# Substitutions in a minibinder against maintenance system killer protein

Target, maintenance system killer protein: MKRAAFHINEVLKMMDKAKDDHATIRLRAWTTDGRTVNYDGWLVSGGSWRGGFHRLMHPATGEVHTLPDVFIYEFLGLPVYL

Starting minibinder: MPSYSREEAREIRRAAARMLRSLAEKAPPELREEILRFAREVEEGRPEPPEIRRFLLEFYNRVKRAQ

The predicted pose of the binder on its target:
């Protein structure tokens, strides 16, 4: 069965699993200034369910970005819906 | 630093409209109509992407509080 999109809750569950598995993810999100950013090959290093955000970490540099969950509009090449 | 491309802007608008419409399904009727009106504006090319992002976050928080 081909998947057409992910619900945000599915994305967040997969991000939490990726964190536990020390696996990288691939997603696109908005930046704080309204541009786009591609997080390909980043780790999930943290987050808060109640806070509505996740932290992503670049595995080579350790650079950390904090990302509001609602800003994630594409995951694994597929659109995200709320 | 260069401005985002027209292709990037179109991508943002399509994603935002989709997300706004799905968010509206969770909203109380009055808020739902507000969100849908804004989604149509986004599909029509208004406003600029930083404003779209700001309003999406604000609508998301308003829907959460209405739950």
């Amino acid at each position: 069965m081909k998947r057409a999109a992910f619900h945000i809750n599915e994305v967040l569950k997969m991000m939490d699993k990726a964190k536990d598995d020390h696996a990288t993810i691939r997603l696109r999100a908005w930046t704080t200034d309204g541009r786009t950013v591609n997080y390909d090959g980043w780790l999930v290093s943290g987050g808060s369910w109640r806070g509505g955000f996740h932290r992503l970490m670049h595995p080579a540099t350790g650079e950390v970005h904090t990302l509001p969950d609602v800003f994630i509009y594409e995951f694994l090449g597929l659109p995200v819906y709320l | 630093m260069p401005s985002y491309s027209r292709e990037e802007a179109r991508e943002i608008r399509r994603a935002a409209a989709r997300m706004l419409r799905s968010l509206a399904e969770k909203a109380p009727p009055e808020l739902r109509e507000e969100i849908l009106r804004f989604a149509r504006e986004v599909e029509e090319g208004r406003p600029e992407p930083p404003e779209i992002r700001r309003f999406l976050l604000e609508f998301y928080n308003r829907v959460k509080r209405a739950q």

The structures and binding outcomes described here are all computational predictions, not experimental measurements.

## A9L and M19Q

What happens when the binder's first helix takes both A9L and M19Q?

The pair is expected to hurt, so the starting design remains the incumbent, the best design so far. Binder A9 has no lasting contact with the target, whereas M19 rests against target W30, Y73 and L82. The variant cannot be placed with confidence, so its contacts are unknown. A polar amide plausibly suits that hydrophobic patch less well than methionine, though A9L may also contribute.

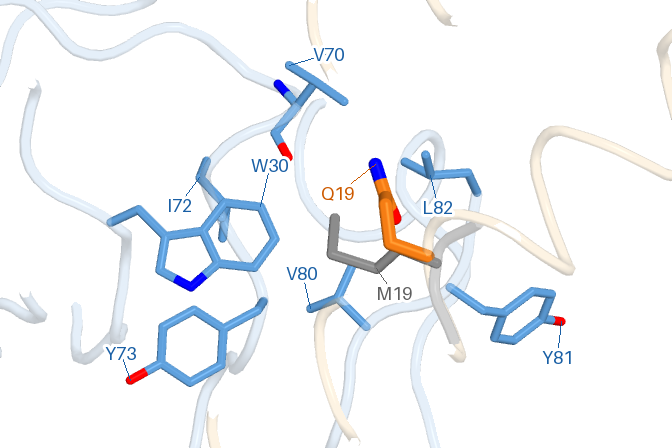
M19Q laid onto the earlier pose, with the old side chain gray, the new one orange and target residues, including W30, Y73 and L82, blue. Only one of the repeated predictions is pictured each time, with dashes for its possible hydrogen bonds; only those that persist from model to model count as bonds in the text.

## R53M

How does the binder fare with R53M in its third helix?

By the model, it is far more likely to bind, and this variant becomes the incumbent. Binder R53 lies against target W30, T32 and F71 and hydrogen-bonds to the backbone of T31 and T32. Methionine gives up those bonds but keeps both aromatic neighbours, while binder A15 gains contact with target W30. The inference is that a flexible, uncharged side chain beside these rings is worth more than arginine's hydrogen bonds.

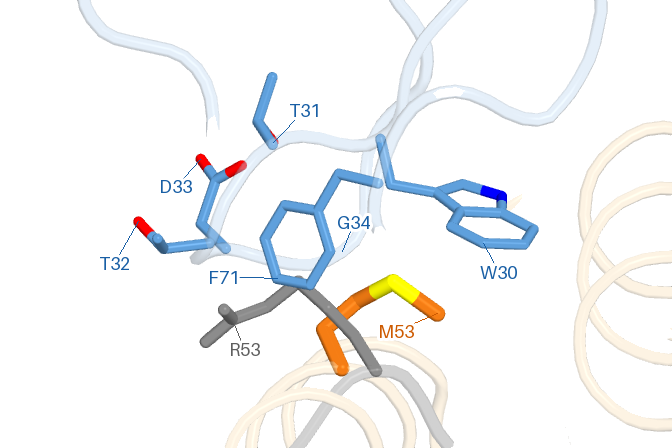
R53M beside target W30, T31, T32 and F71.

## M19F and K64R

What follows from combining M19F with K64R?

Together they are expected to help, and both are carried forward. Binder M19 touches target W30, V70 and L82; phenylalanine keeps these and also reaches I72, Y73 and V80. Binder K64 hydrogen-bonds to the backbone of target R50, and arginine extends this to G51. The ring appears to fill the hydrophobic patch more fully, but either substitution could account for the gain.

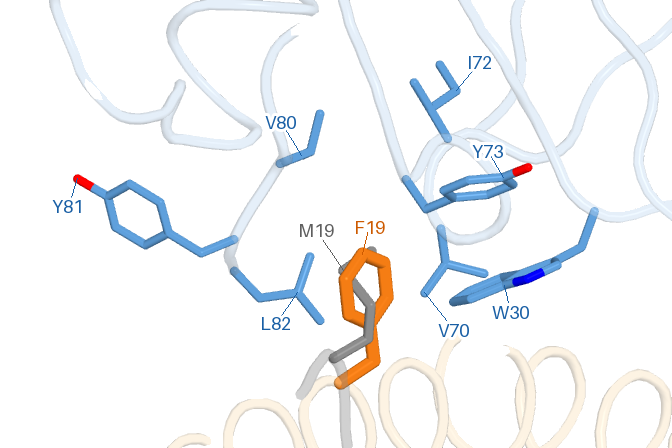
M19F among target W30, V70, I72, Y73, V80 and L82.

## F19M and L57T

Where do F19M and L57T leave the binder?

They leave it much less likely to bind, by the model, and the incumbent stays. Methionine at binder position 19 holds on to target W30, Y73 and L82 but loses V70, I72 and V80. Binder L57 sits against target P68 and F71, whereas the shorter, more polar threonine only grazes V70 and F71. Thinner hydrophobic packing from both helices probably explains the loss, in unknown shares.

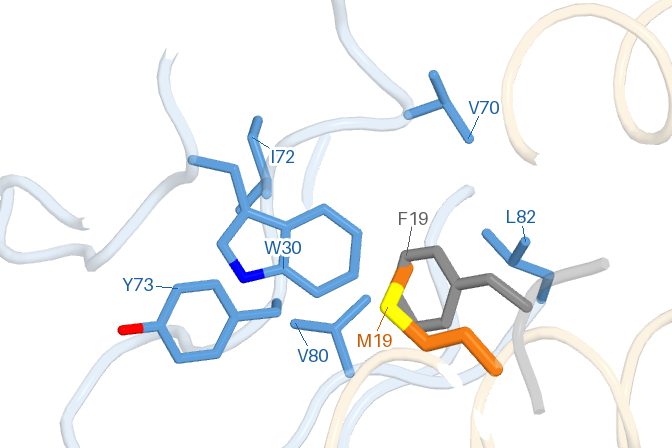
F19M with target W30, V70, I72, Y73, V80 and L82.

## A16L

What does A16L, a larger side chain in the first helix, do on its own?

It is expected to hurt badly and is dropped. Binder A16 only brushes target W30, and leucine makes fuller contact with it. Elsewhere, binder F19 loses target V80, binder S22 trades packing against target L82 for a backbone hydrogen bond, and binder L23 and M53 gain contacts. These mixed changes do not clearly explain so large a loss, although extra bulk here may disturb how the helix sits.

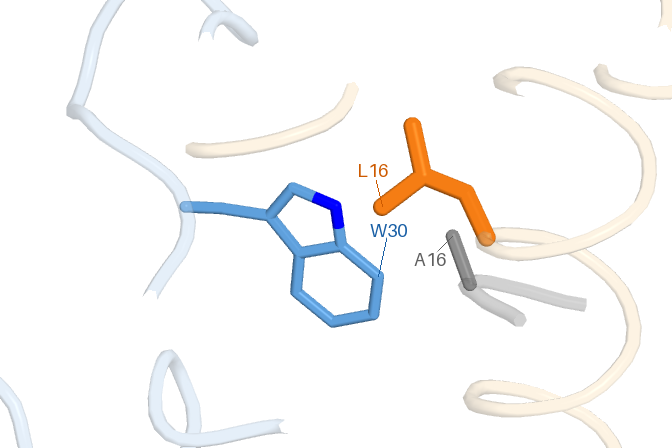
A16L next to target W30.

## L57M and R64K

How do two chemically conservative substitutions, L57M and R64K, compare with the incumbent?

By the model, this variant is far less likely to bind, so neither is kept. In the incumbent, L57 meets target P68 and F71, and R64 bonds to the backbone of target R50 and G51. No reliable pose emerges for the variant. Earlier designs dock with K64, which casts some suspicion on the loss of leucine's branched shape, but the effects are not separated.

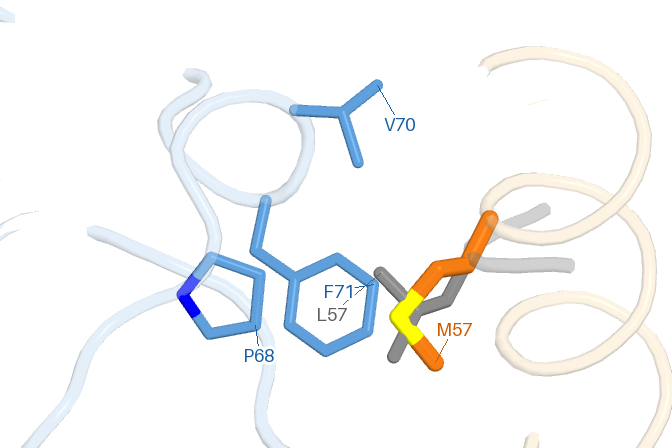
L57M near target P68, V70 and F71.

## M53N and Y60N

What is the effect of placing asparagines in the third helix through M53N and Y60N?

This is expected to hurt greatly, and the incumbent stands. Binder M53 lies against target W30, T32 and F71, and binder Y60 against target D69 and V70. The model finds no dependable placement for the variant. Short polar side chains would presumably cover these largely nonpolar surfaces poorly, though either substitution might dominate.

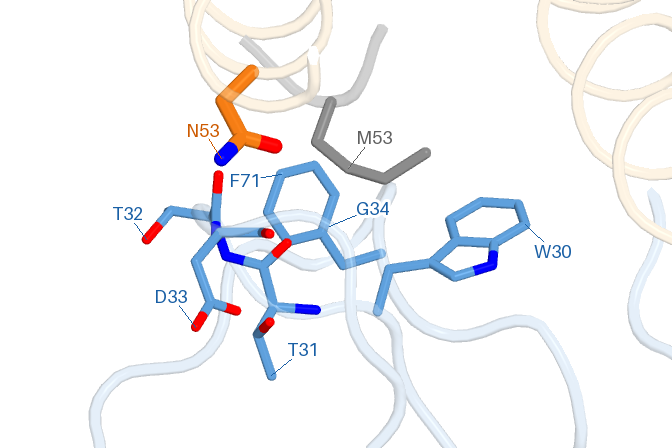
M53N laid onto the earlier pose, beside target W30, T32 and F71.

## Y4M and L56Y

Suppose the binder takes Y4M in its opening loop and L56Y in its third helix: what changes?

Binding becomes much less likely, by the model, and the pair is set aside. Binder Y4 contacts target G34 and R35 and hydrogen-bonds to the backbone of D33 and G34; methionine keeps only the R35 contact. Binder L56 nestles against target W30, V70 and F71, while tyrosine packs only against W30 and bonds to the V70 backbone. Binder F19 also loses target V70 and I72. Crowding by the new ring and a looser loop are both possible causes.

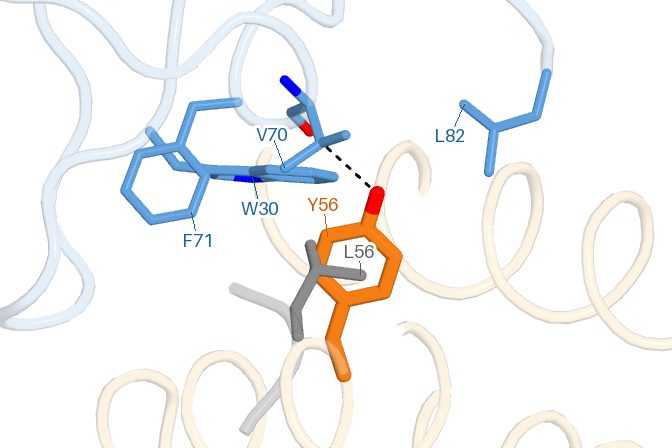
L56Y among target W30, V70, F71 and L82.

## I12M

Does I12M alone alter the prediction?

It is expected to make little difference, so the incumbent keeps I12. That isoleucine skims target W30 and G34, whereas methionine settles against W30. Binder L23 gains target L82, but binder L56 loses target F71, among other shifts. The gains and losses seem to cancel.

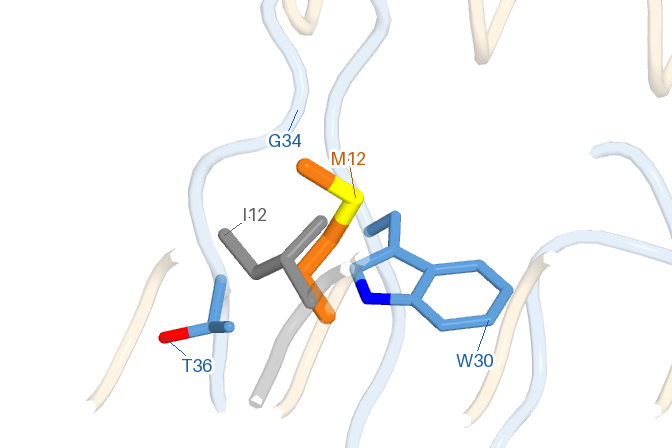
I12M beside target W30, G34 and T36.

## M53P and L57H

What comes of introducing M53P and L57H together?

The variant is far less likely to bind, by the model, and is discarded. Binder M53 and L57 both touch target F71, with M53 also reaching target W30 and T32, and L57 target P68. The new contacts are unknown because the pose is uncertain. Proline can distort a helix and histidine is more polar than leucine, so either could undermine this face.

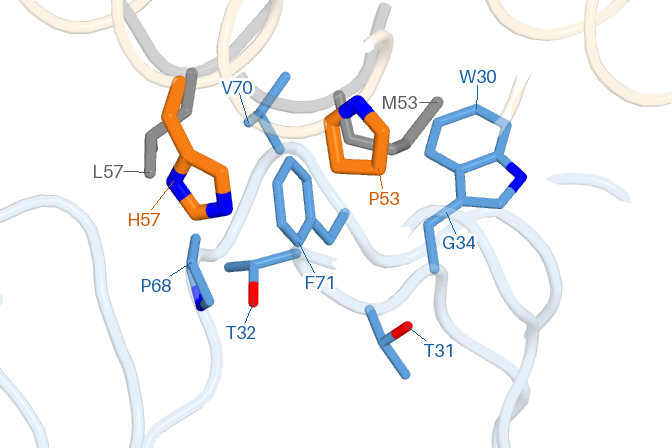
M53P and L57H laid onto the earlier pose, near target W30, T32, P68 and F71.

## P2V and K26G

How does the design respond to P2V and K26G?

By the model, it is about as likely to bind as before, and the incumbent is retained. Binder P2 has a glancing contact with target R35, which valine makes firmer. Binder K26 hardly reaches target L82, and glycine has no steady partner. Both positions appear peripheral, although opposing effects could be hidden in the pair.

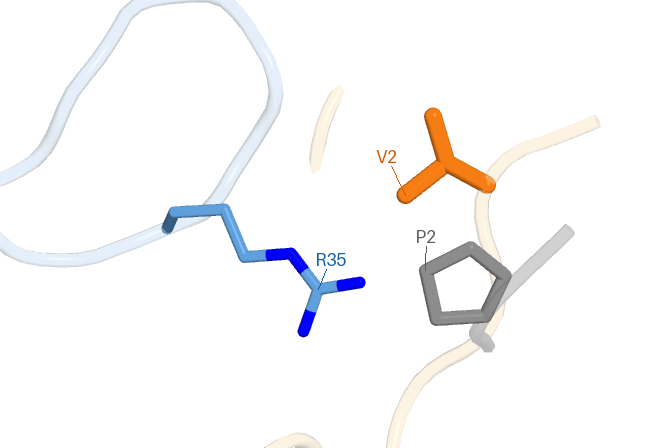
P2V beside target R35, with the old binder laid onto the new pose.

## F19Q

What results when F19Q exchanges an aromatic ring for an amide?

The substitution is expected to hurt, and F19 stays. Glutamine still touches target W30 and L82 and adds a hydrogen bond to the V80 backbone, but the ring's packing against V70, I72, Y73 and V80 disappears. Because this substitution comes alone, it supports the inference that broad nonpolar coverage matters more here than an added hydrogen bond.

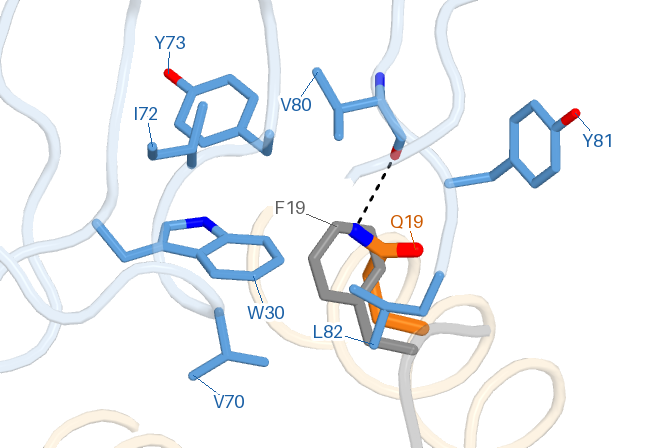
F19Q among target W30, V70, I72, Y73, V80 and L82.

## M53G and R64P

What do M53G and R64P mean for the binder?

They are expected to hurt severely, and neither is adopted. Glycine removes the side chain that meets target W30, T32 and F71, and proline removes the arginine that bonds to the backbone of target R50 and G51. The variant has no trustworthy pose. Both new residues also tend to destabilize helices, so lost contacts cannot be told apart from a damaged fold.

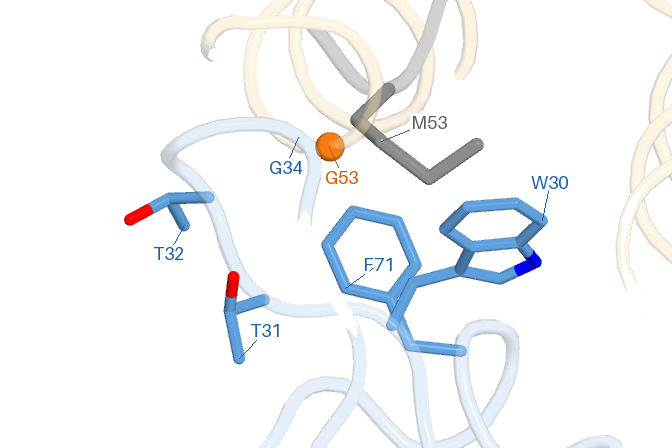
M53G near target W30, T32 and F71.

## I12M and A15I

What happens when I12M is accompanied by A15I?

This variant is more likely to bind, by the model, and takes over as the incumbent. Binder M12 again turns a faint contact with target W30 into a fuller one. Binder A15 touches only target W30, while isoleucine spans W30 and Y73. Since I12M alone changes little in the same background, the gain probably comes from A15I, by itself or in cooperation with M12. Its larger nonpolar side chain seems well placed to reach both rings.

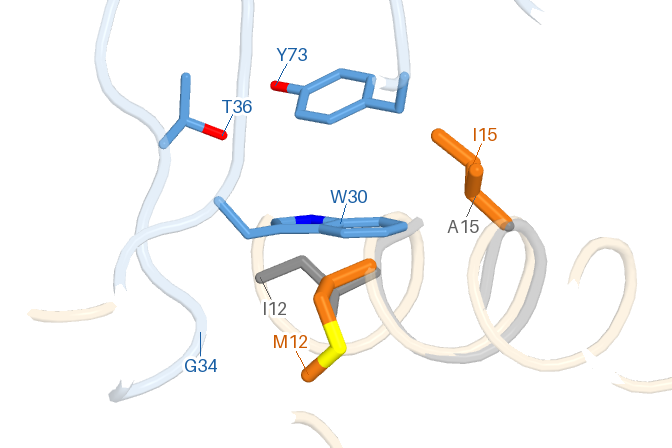
A15I and I12M with target W30, G34, T36 and Y73.

## F19M and M53F

What if F19M and M53F swap the binder's phenylalanine and methionine at these positions?

The swap is expected to hurt and is not carried forward. Binder M19 again lacks the ring's contacts with target V70, I72 and V80. Binder F53 keeps methionine's contacts with target W30, G34 and F71 but loses T32. Reduced coverage at position 19 would fit the earlier variants, leaving the effect of F53 itself unresolved.

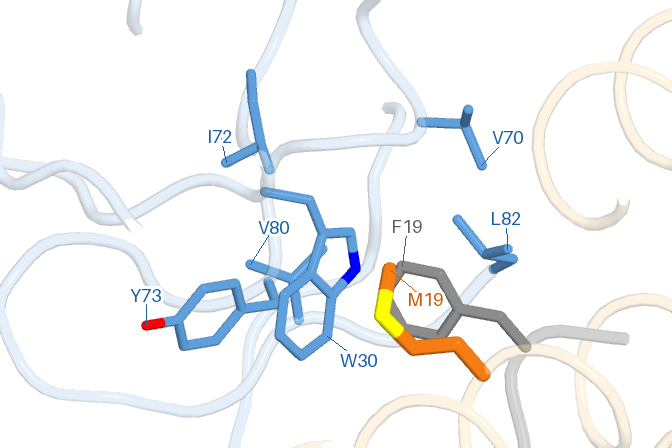
F19M beside target W30, V70, I72, Y73, V80 and L82.

## K26Y and M53L

How does a variant with K26Y and M53L compare?

Its predicted chance of binding is essentially unchanged, so the incumbent holds. Tyrosine at binder position 26, like lysine, only grazes target H7 and L82. Binder L53 keeps methionine's contacts with target W30 and F71 while giving up T32 and G34, which suggests that the aromatic partners matter most.

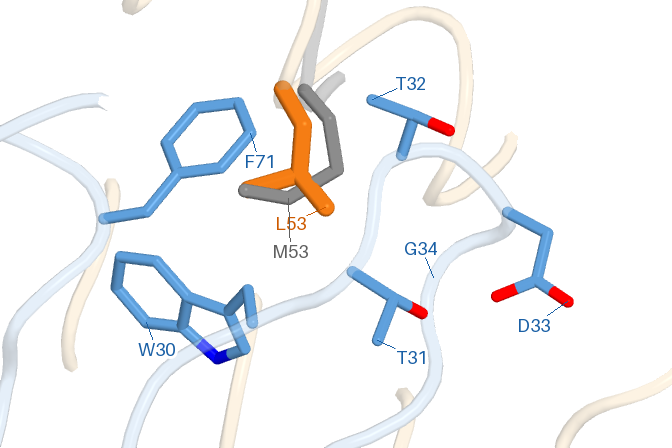
M53L among target W30, T32, G34 and F71.

## M53L

What does M53L do with binder K26 left in place?

It is expected neither to help nor to hurt, and M53 remains. Leucine once more covers target W30 and F71 without reaching T32 or G34. A different medium-sized hydrophobic residue apparently serves equally well, and the matching outcome with K26Y implies that the tyrosine adds little.

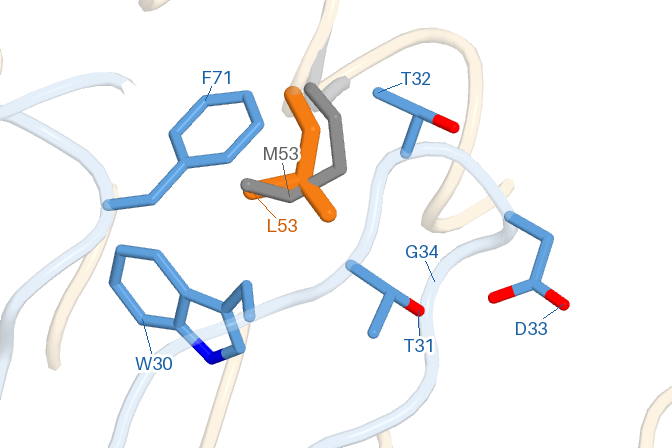
M53L beside target W30, T32, G34 and F71.

## M53W

What is the consequence of M53W?

By the model, the binder becomes far less likely to bind, and the incumbent is kept. Methionine fits against target W30, T32, G34 and F71, but the tryptophan variant cannot be positioned reliably, so no new contacts explain the result. Given that leucine is tolerated, the large, rigid indole may simply not fit.

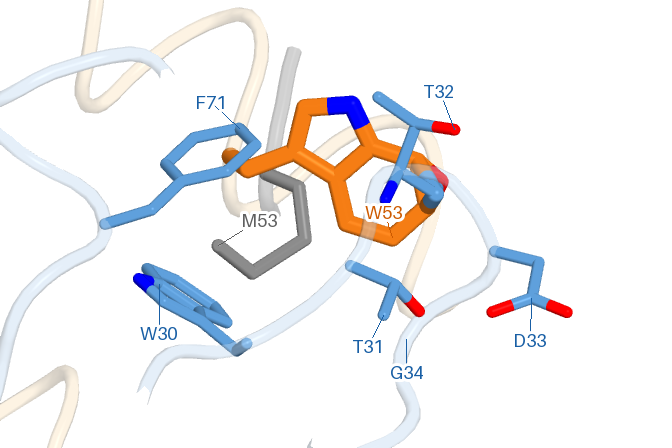
M53W near target W30, T32, G34 and F71.

## The design with I12M, A15I, M19F, R53M and K64R

The best design overall carries these five substitutions and is, by the model, far more likely to bind than the starting design. Its interface is predicted with confidence.

Final sequence: MPSYSREEAREMRRIAARFLRSLAEKAPPELREEILRFAREVEEGRPEPPEIMRFLLEFYNRVRRAQ

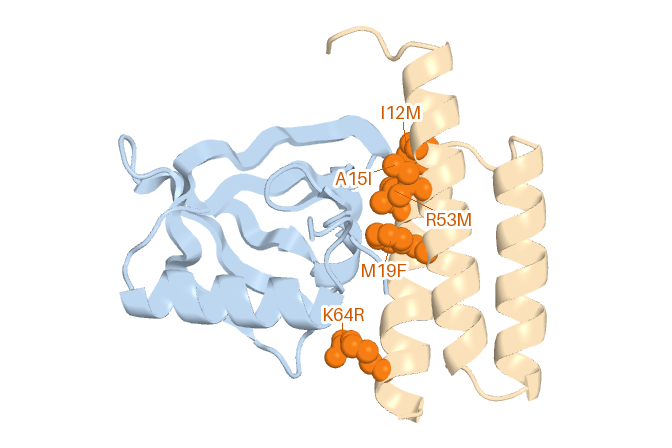
The whole final complex, with the target pale blue, the binder pale orange and the side chains that differ from the start as orange spheres.

## What this target wants from a binder

The predictions favor hydrophobic coverage of target W30 and its neighbours V70, F71, Y73 and L82, supplied by the binder's first and third helices. The clearest preference is at binder position 53, where methionine or leucine lies against target W30 and F71. Binder position 19 does best with phenylalanine among the residues tried, and isoleucine at 15, alongside M12, links target W30 and Y73.

The predictions also favor keeping binder L56, L57 and Y60 against the target stretch from P68 to F71, and binder Y4 and R64 for hydrogen bonds to the target backbone, although this evidence comes only from paired substitutions. Binder positions 2 and 26 appear tolerant.

The choices to avoid, by the model, are arginine or tryptophan at binder position 53, glutamine at 19 and leucine in place of the small alanine at 16. Variants that put short polar residues, glycine or proline on the third helix's contact face also fare poorly. Added hydrophobic bulk is expected to help only where there seems to be room for it.